Fitting a helical minibinder to a DUF5678 protein

The site on this DUF5678 domain-containing protein from Chloroflexota mixes greasy side chains, aromatic rings and charges across helices, strands and loops. A binder must cover the nonpolar surface without leaving polar groups stripped of water and unpartnered.

Target sequence: MTDVMAMYKDKATRQAFISKGLEIYNSLKAQLEPAHNGEIVAIEPNSGDHVVGKTLGKADKAMFQKHPDTWVLFVRIGQPDANIPLKTW

Starting binder, 68 residues: MSEFEELLSEDERHALRMARKAIKELIEEFKPEELAEILADTFGGFFESPKELKEELKREVERIYSRR

Folding the sequences together gives this model.
Amino acid sequence: MTDVMAMYKDKATRQAFISKGLEIYNSLKAQLEPAHNGEIVAIEPNSGDHVVGKTLGKADKAMFQKHPDTWVLFVRIGQPDANIPLKTW
Amino acid sequence: MSEFEELLSEDERHALRMARKAIKELIEEFKPEELAEILADTFGGFFESPKELKEELKREVERIYSRR
């Protein structure tokens, strides 16, 4: 499990988490692009699980139900530079 | 609702909501100026203007800190 304080305090830790999530995004890319371009994919990097939502809020809610209280990478499909790590609860 | 928040997309508003929640969770762990910078860096990827996000978070952090 990723340490909450390390994710916020240490940019290198945060960047490593993002890179791991984007690696998974790239493995899913063929099934996500272009069909879901503009939508949000939520990726849990340790399990490799993912959920697609039409909005960030929908993806967040859906991923919380599957992986409560964990860090998830949210990526805009088709624009993976637009991503944020969030802890679900 | 702030003037900044009125101009955000739905996704940006959700991300801002999550950043504000993180402020409340972290306000005891960081200096106010540090916290705004950290959260702007963490949440900025979904925002058209990360600089404006940082300024909004600075205002929110200061407001919450002054209420403690």

The binder meets the target mainly through its second and third helices. All structures and outcomes here are computed: a model's judgment of the interface decides each comparison, with no laboratory measurement. Every swap is in the binder, and each design is built from, and compared with, the current lead, initially the starting sequence.

The first design combines M18L, L26W, L39Y and G44S. Met18 rests on target Leu86 and Trp89, Leu26 and Leu39 touch target Tyr8, and Gly44 has no steady partner. Predicted binding is sharply reduced, and no reliable bound arrangement emerges. Two larger rings may crowd Tyr8, but no single swap can be blamed.

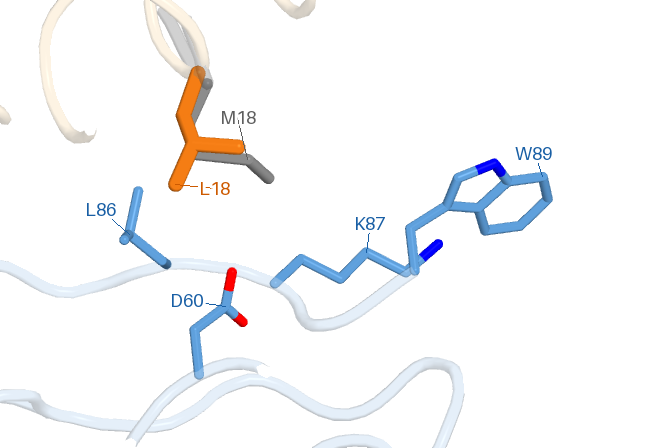
M18L near target Asp60, Leu86 and Trp89, with the old side chain gray, the new one orange and target residues blue. Throughout, dashed lines are the polar contacts of just the one model drawn; only those that persist from model to model count as bonds in the text.

Next come A15V, L26I, E29R and F43Y. Ala15 grazes target Leu56 and Ile84, while Leu26, Glu29 and Phe43 contact target Tyr8, Met5 and Leu86, respectively. Predicted binding is reduced. The new residues add contacts, including a hydrogen bond from Tyr43 to target Tyr8, but binder Asp41 loses its salt bridge to target Lys11 and binder Thr42 leaves target Pro85. Those losses may outweigh the gains.

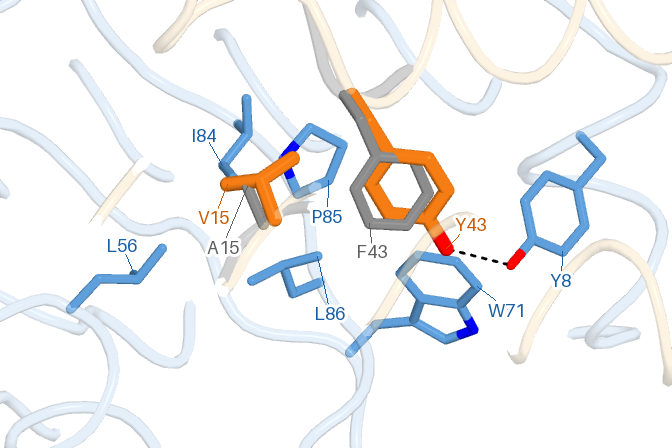
F43Y and A15V beside target Tyr8, Leu56, Ile84 and Leu86.

Another design pairs F43Y, at the contact with target Leu86, with K21R, where lysine lies against target Trp89. Predicted binding is essentially unchanged. Arg21 keeps the tryptophan contact, and Tyr43 again bonds to target Tyr8, perhaps only repaying the cost of taking its hydroxyl out of water. The starting sequence remains the lead.

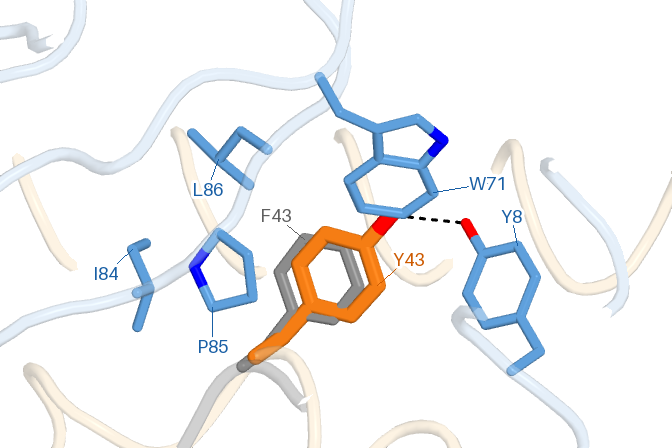
F43Y near target Tyr8, Ile84 and Leu86.

H14T, E29F, I38V and T42I follow. His14 hydrogen-bonds to target Asp60 and touches Leu56 and Gly57. Glu29 meets target Met5, Ile38 meets target Tyr8, and Thr42 sits among target Tyr8, Arg14 and Pro85. Predicted binding is improved, and all four swaps enter the current lead. Thr14 retains only Leu56, while the others keep their partners and Phe29 adds a backbone hydrogen bond to target Lys9. Nonpolar Phe29 and Ile42 plausibly suit their surroundings better, though neither is tested alone.

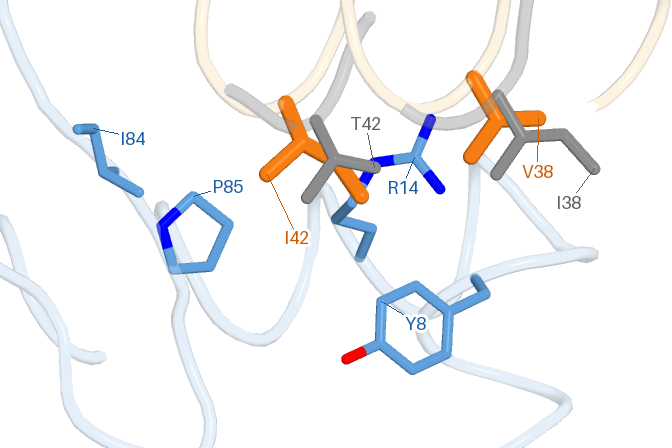
T42I and I38V with target Tyr8, Arg14 and Pro85.

K21R returns with K31S, E33D and K58R. Of the old residues, only Lys21 has a steady partner, target Trp89. Predicted binding is about the same, so the lead stands. Arg21 takes over that contact, and the others remain uninvolved.

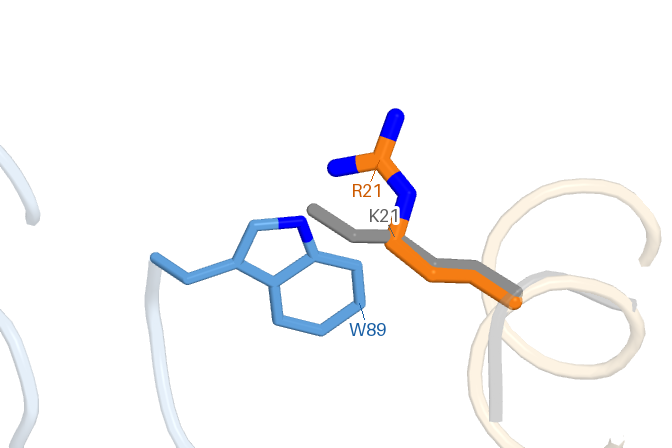
K21R beside target Trp89.

E25R and G45N replace a glutamate with no steady contact and a glycine that brushes target Asp81 and Ala82. Predicted binding is improved, and both are carried forward. Arg25 settles against target Trp89 as binder Lys21 leaves it, while Asn45 still only brushes its neighbors. Arginine's flat, charged end suits an aromatic ring, a possible explanation that this pairing cannot isolate.

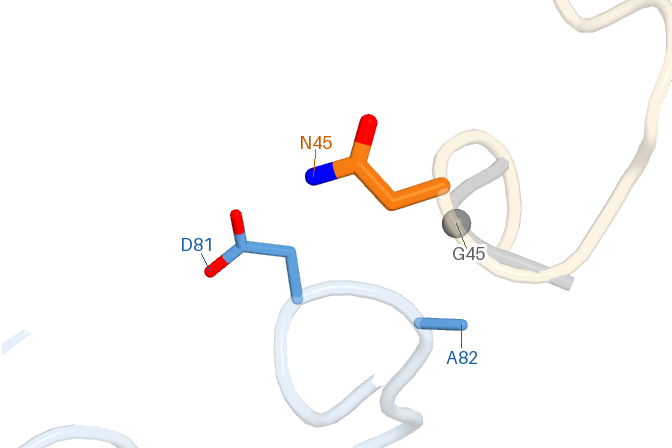
G45N near target Asp81 and Ala82.

V38E alone puts an acid where valine touches target Tyr8. The result is reduced predicted binding. Glu38 forms a salt bridge with target Arg14 but abandons the ring. An exposed ion pair is apparently a poor trade for nonpolar cover here.

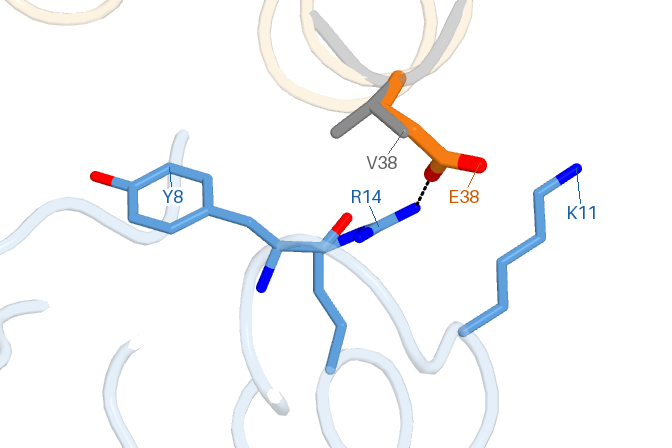
V38E among target Tyr8, Lys11 and Arg14.

A22E, also alone, lengthens an alanine that has no steady target contact. Predicted binding is improved, and Glu22 joins the lead. It hydrogen-bonds to target Tyr8 and Trp89 and lies against Leu86. Its carboxylate probably accepts bonds from the tyrosine hydroxyl and the indole NH, linking two parts of the site.

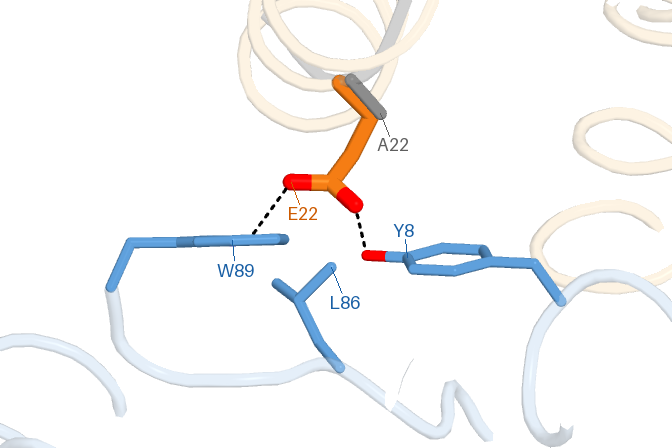
A22E with target Tyr8, Leu86 and Trp89.

M1E, L7R and I64V alter the binder's first residue and its first and fourth helices, all without steady target contacts. Predicted binding is improved, making this the current lead. The new residues have no steady partners either, so contacts do not explain the gain.

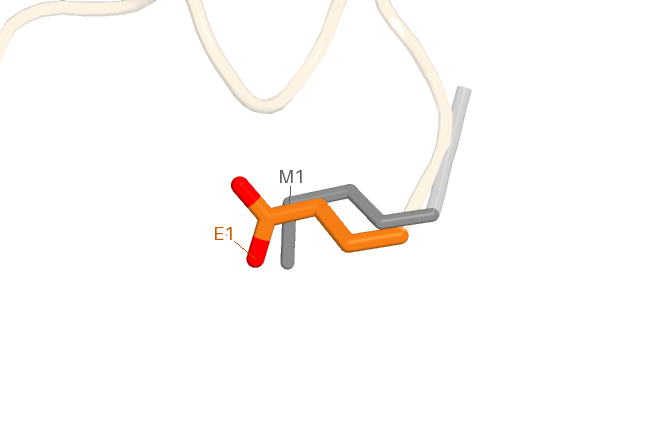
M1E, with no target residue close enough to draw.

The next design carries E22D, L26T, F30R and D41E. Glu22 links target Tyr8 and Trp89, Leu26 touches target Tyr8, Phe30 covers target Met5, Tyr8 and Lys9, and Asp41 pairs with target Lys11 and Arg14. Predicted binding is greatly reduced. Glu41 preserves both salt bridges, but the shorter Asp22 loses Trp89 and Leu86. Thr26 still touches Tyr8, while Arg30 bonds to its backbone and leaves Met5. The broken link and thinner nonpolar cover may both contribute.

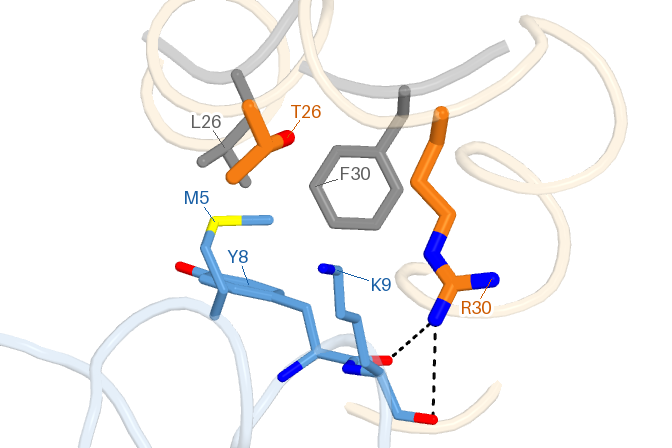
F30R and L26T beside target Met5, Tyr8 and Lys9.

E10N, E22A and F43L change a glutamate grazing target Thr55, the glutamate linking the two target rings, and a phenylalanine now on target Ile84 and Leu86. Here predicted binding is much reduced. Asn10 and Ala22 make no steady contact, and Leu43 keeps only Ile84. Undoing the earlier gain at 22 probably accounts for part of the drop.

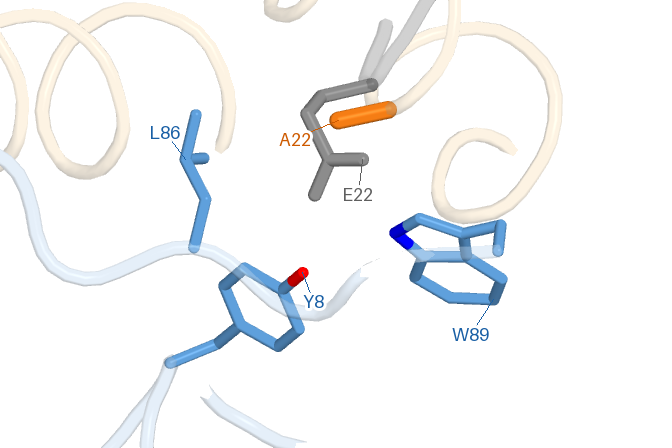
E22A near target Tyr8, Leu86 and Trp89.

E33D, E48A and E60D replace three glutamates without steady target partners. Predicted binding is effectively unchanged, and the swaps are not kept. None creates a contact of its own. Target Arg76 exchanges its salt bridge with binder Asp11 for a hydrogen bond to the backbone of binder Phe46.

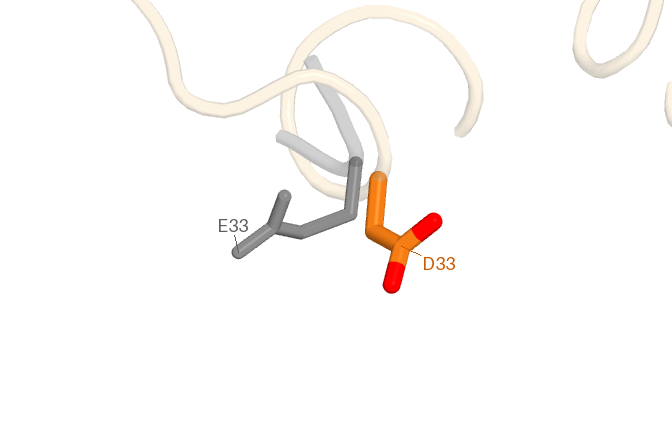
E33D, with no target residue within drawing distance.

E22Y and F46L act on the link between target Tyr8 and Trp89 and on a ring nestled among target Ile40, Leu56, Ala82 and Ile84. Predicted binding is heavily reduced. Tyr22 touches both target rings but hydrogen-bonds to the backbone of target Lys87 instead, and Leu46 reaches only Ile84. Lost bonds and an underfilled hollow are both plausible causes.

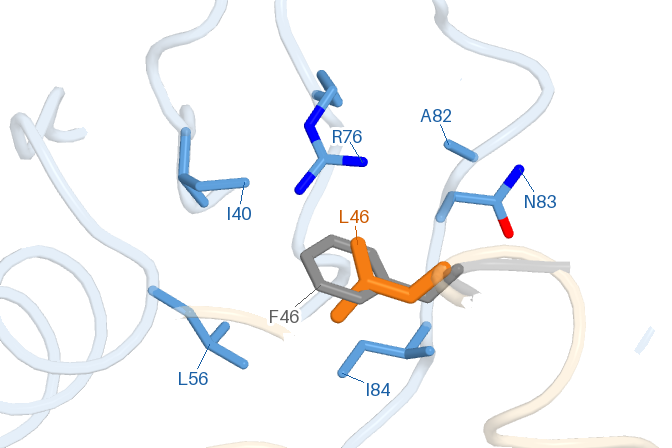
F46L among target Ile40, Leu56, Ala82 and Ile84.

E10D shortens the side chain that grazes target Thr55. Predicted binding is virtually unchanged, and the lead stays. Asp10 has no steady partner, suggesting that this glancing contact matters little.

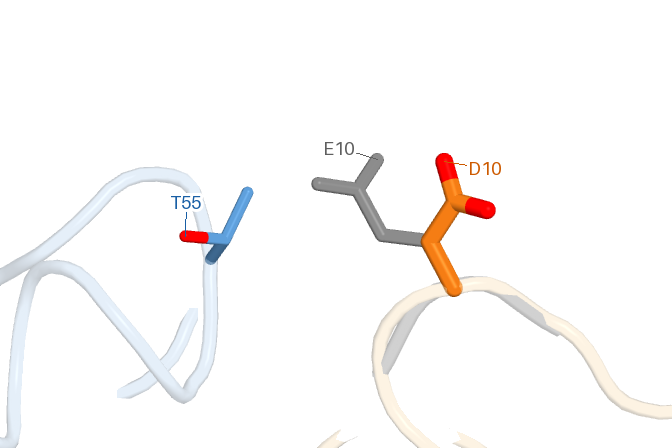
E10D near target Thr55.

R25K, F43Y and F46Y alter the arginine on target Trp89 and the two phenylalanines flanking target Ile84. Predicted binding is reduced. Lys25 leaves the tryptophan, Tyr43 keeps its partners, and Tyr46 trades target Ala82 for Arg76 and Asn83. Binder Met18 also shifts from target Leu56 and Asp60 toward Trp89. Since F43Y was tolerated earlier, the other two swaps are likelier causes.

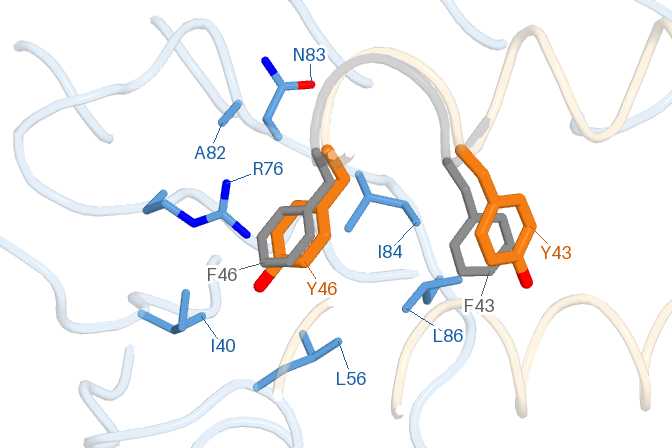
F46Y and F43Y with target Ile40, Leu56, Arg76, Ile84 and Leu86.

D11E accompanies E22N. Asp11 touches target Thr55 and Leu56, hydrogen-bonds to the Leu56 backbone and pairs with target Arg76, while Glu22 holds target Tyr8 and Trp89. Predicted binding is strongly reduced. Glu11 loses only the salt bridge, and Asn22 keeps only its bond to Tyr8. That salt bridge vanished once before without penalty, so suspicion leans toward the shorter, neutral Asn22.

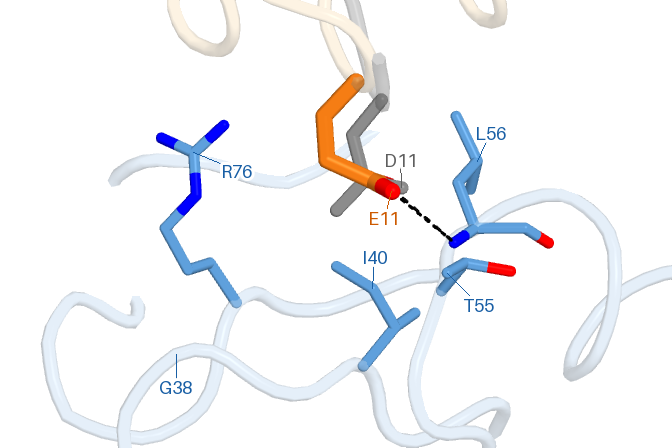
D11E beside target Thr55, Leu56 and Arg76.

A15F and R25H enlarge the alanine grazing target Leu56 and Ile84 and replace the arginine on target Trp89. Predicted binding is reduced by a wide margin. Phe15 reaches target Ile84 and Leu86, but His25 has no steady contact, and binder Thr14 and Met18 slip from target Leu56 toward Trp89. Bulk at 15 may displace the helix, although a similar Met18 shift accompanied the previous loss of Arg25.

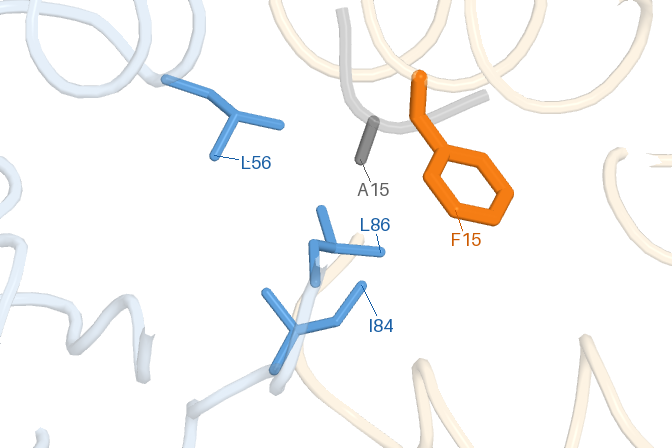
A15F near target Leu56, Ile84 and Leu86.

The best design overall is the lead reached with M1E, L7R and I64V, which also carries H14T, A22E, E25R, E29F, I38V, T42I and G45N. Its predicted binding is greatly improved over the start, and its interface is modelled with confidence.

Final sequence: ESEFEERLSEDERTALRMARKEIKRLIEFFKPEELAEVLADIFGNFFESPKELKEELKREVERVYSRR

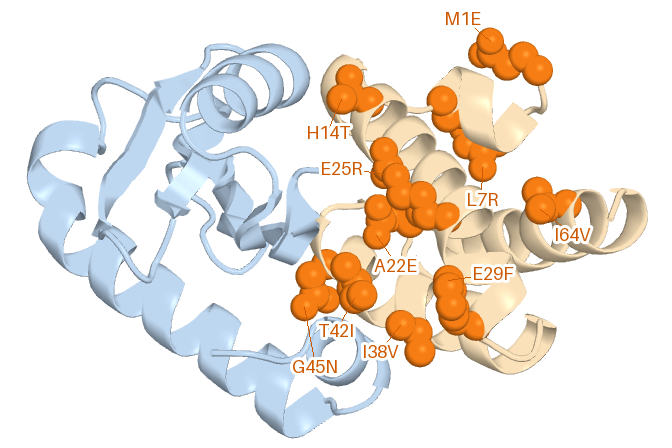
The final complex, with the target pale blue, the binder pale orange and side chains that differ from the start as orange spheres.

The predictions favor glutamate at binder position 22, long enough to bond to both target Tyr8 and Trp89, and nonpolar Val38 against Tyr8. These two preferences rest on single swaps. Grouped swaps suggest nonpolar Leu26, Phe29, Phe30 and Ile42 around target Met5 and Tyr8, arginine at 25 on target Trp89, and aromatic residues at 43 and 46 around target Ile84, preferably phenylalanine at 46. The best design also keeps Thr14 and Met18 on target Leu56, Asp11 at target Leu56 and Arg76, and an acid at 41 facing target Lys11 and Arg14. The predictions argue against an acid at 38 and, less directly, against shortening Glu22, adding bulk at 15 or crowding target Tyr8 with large rings at 26 and 39.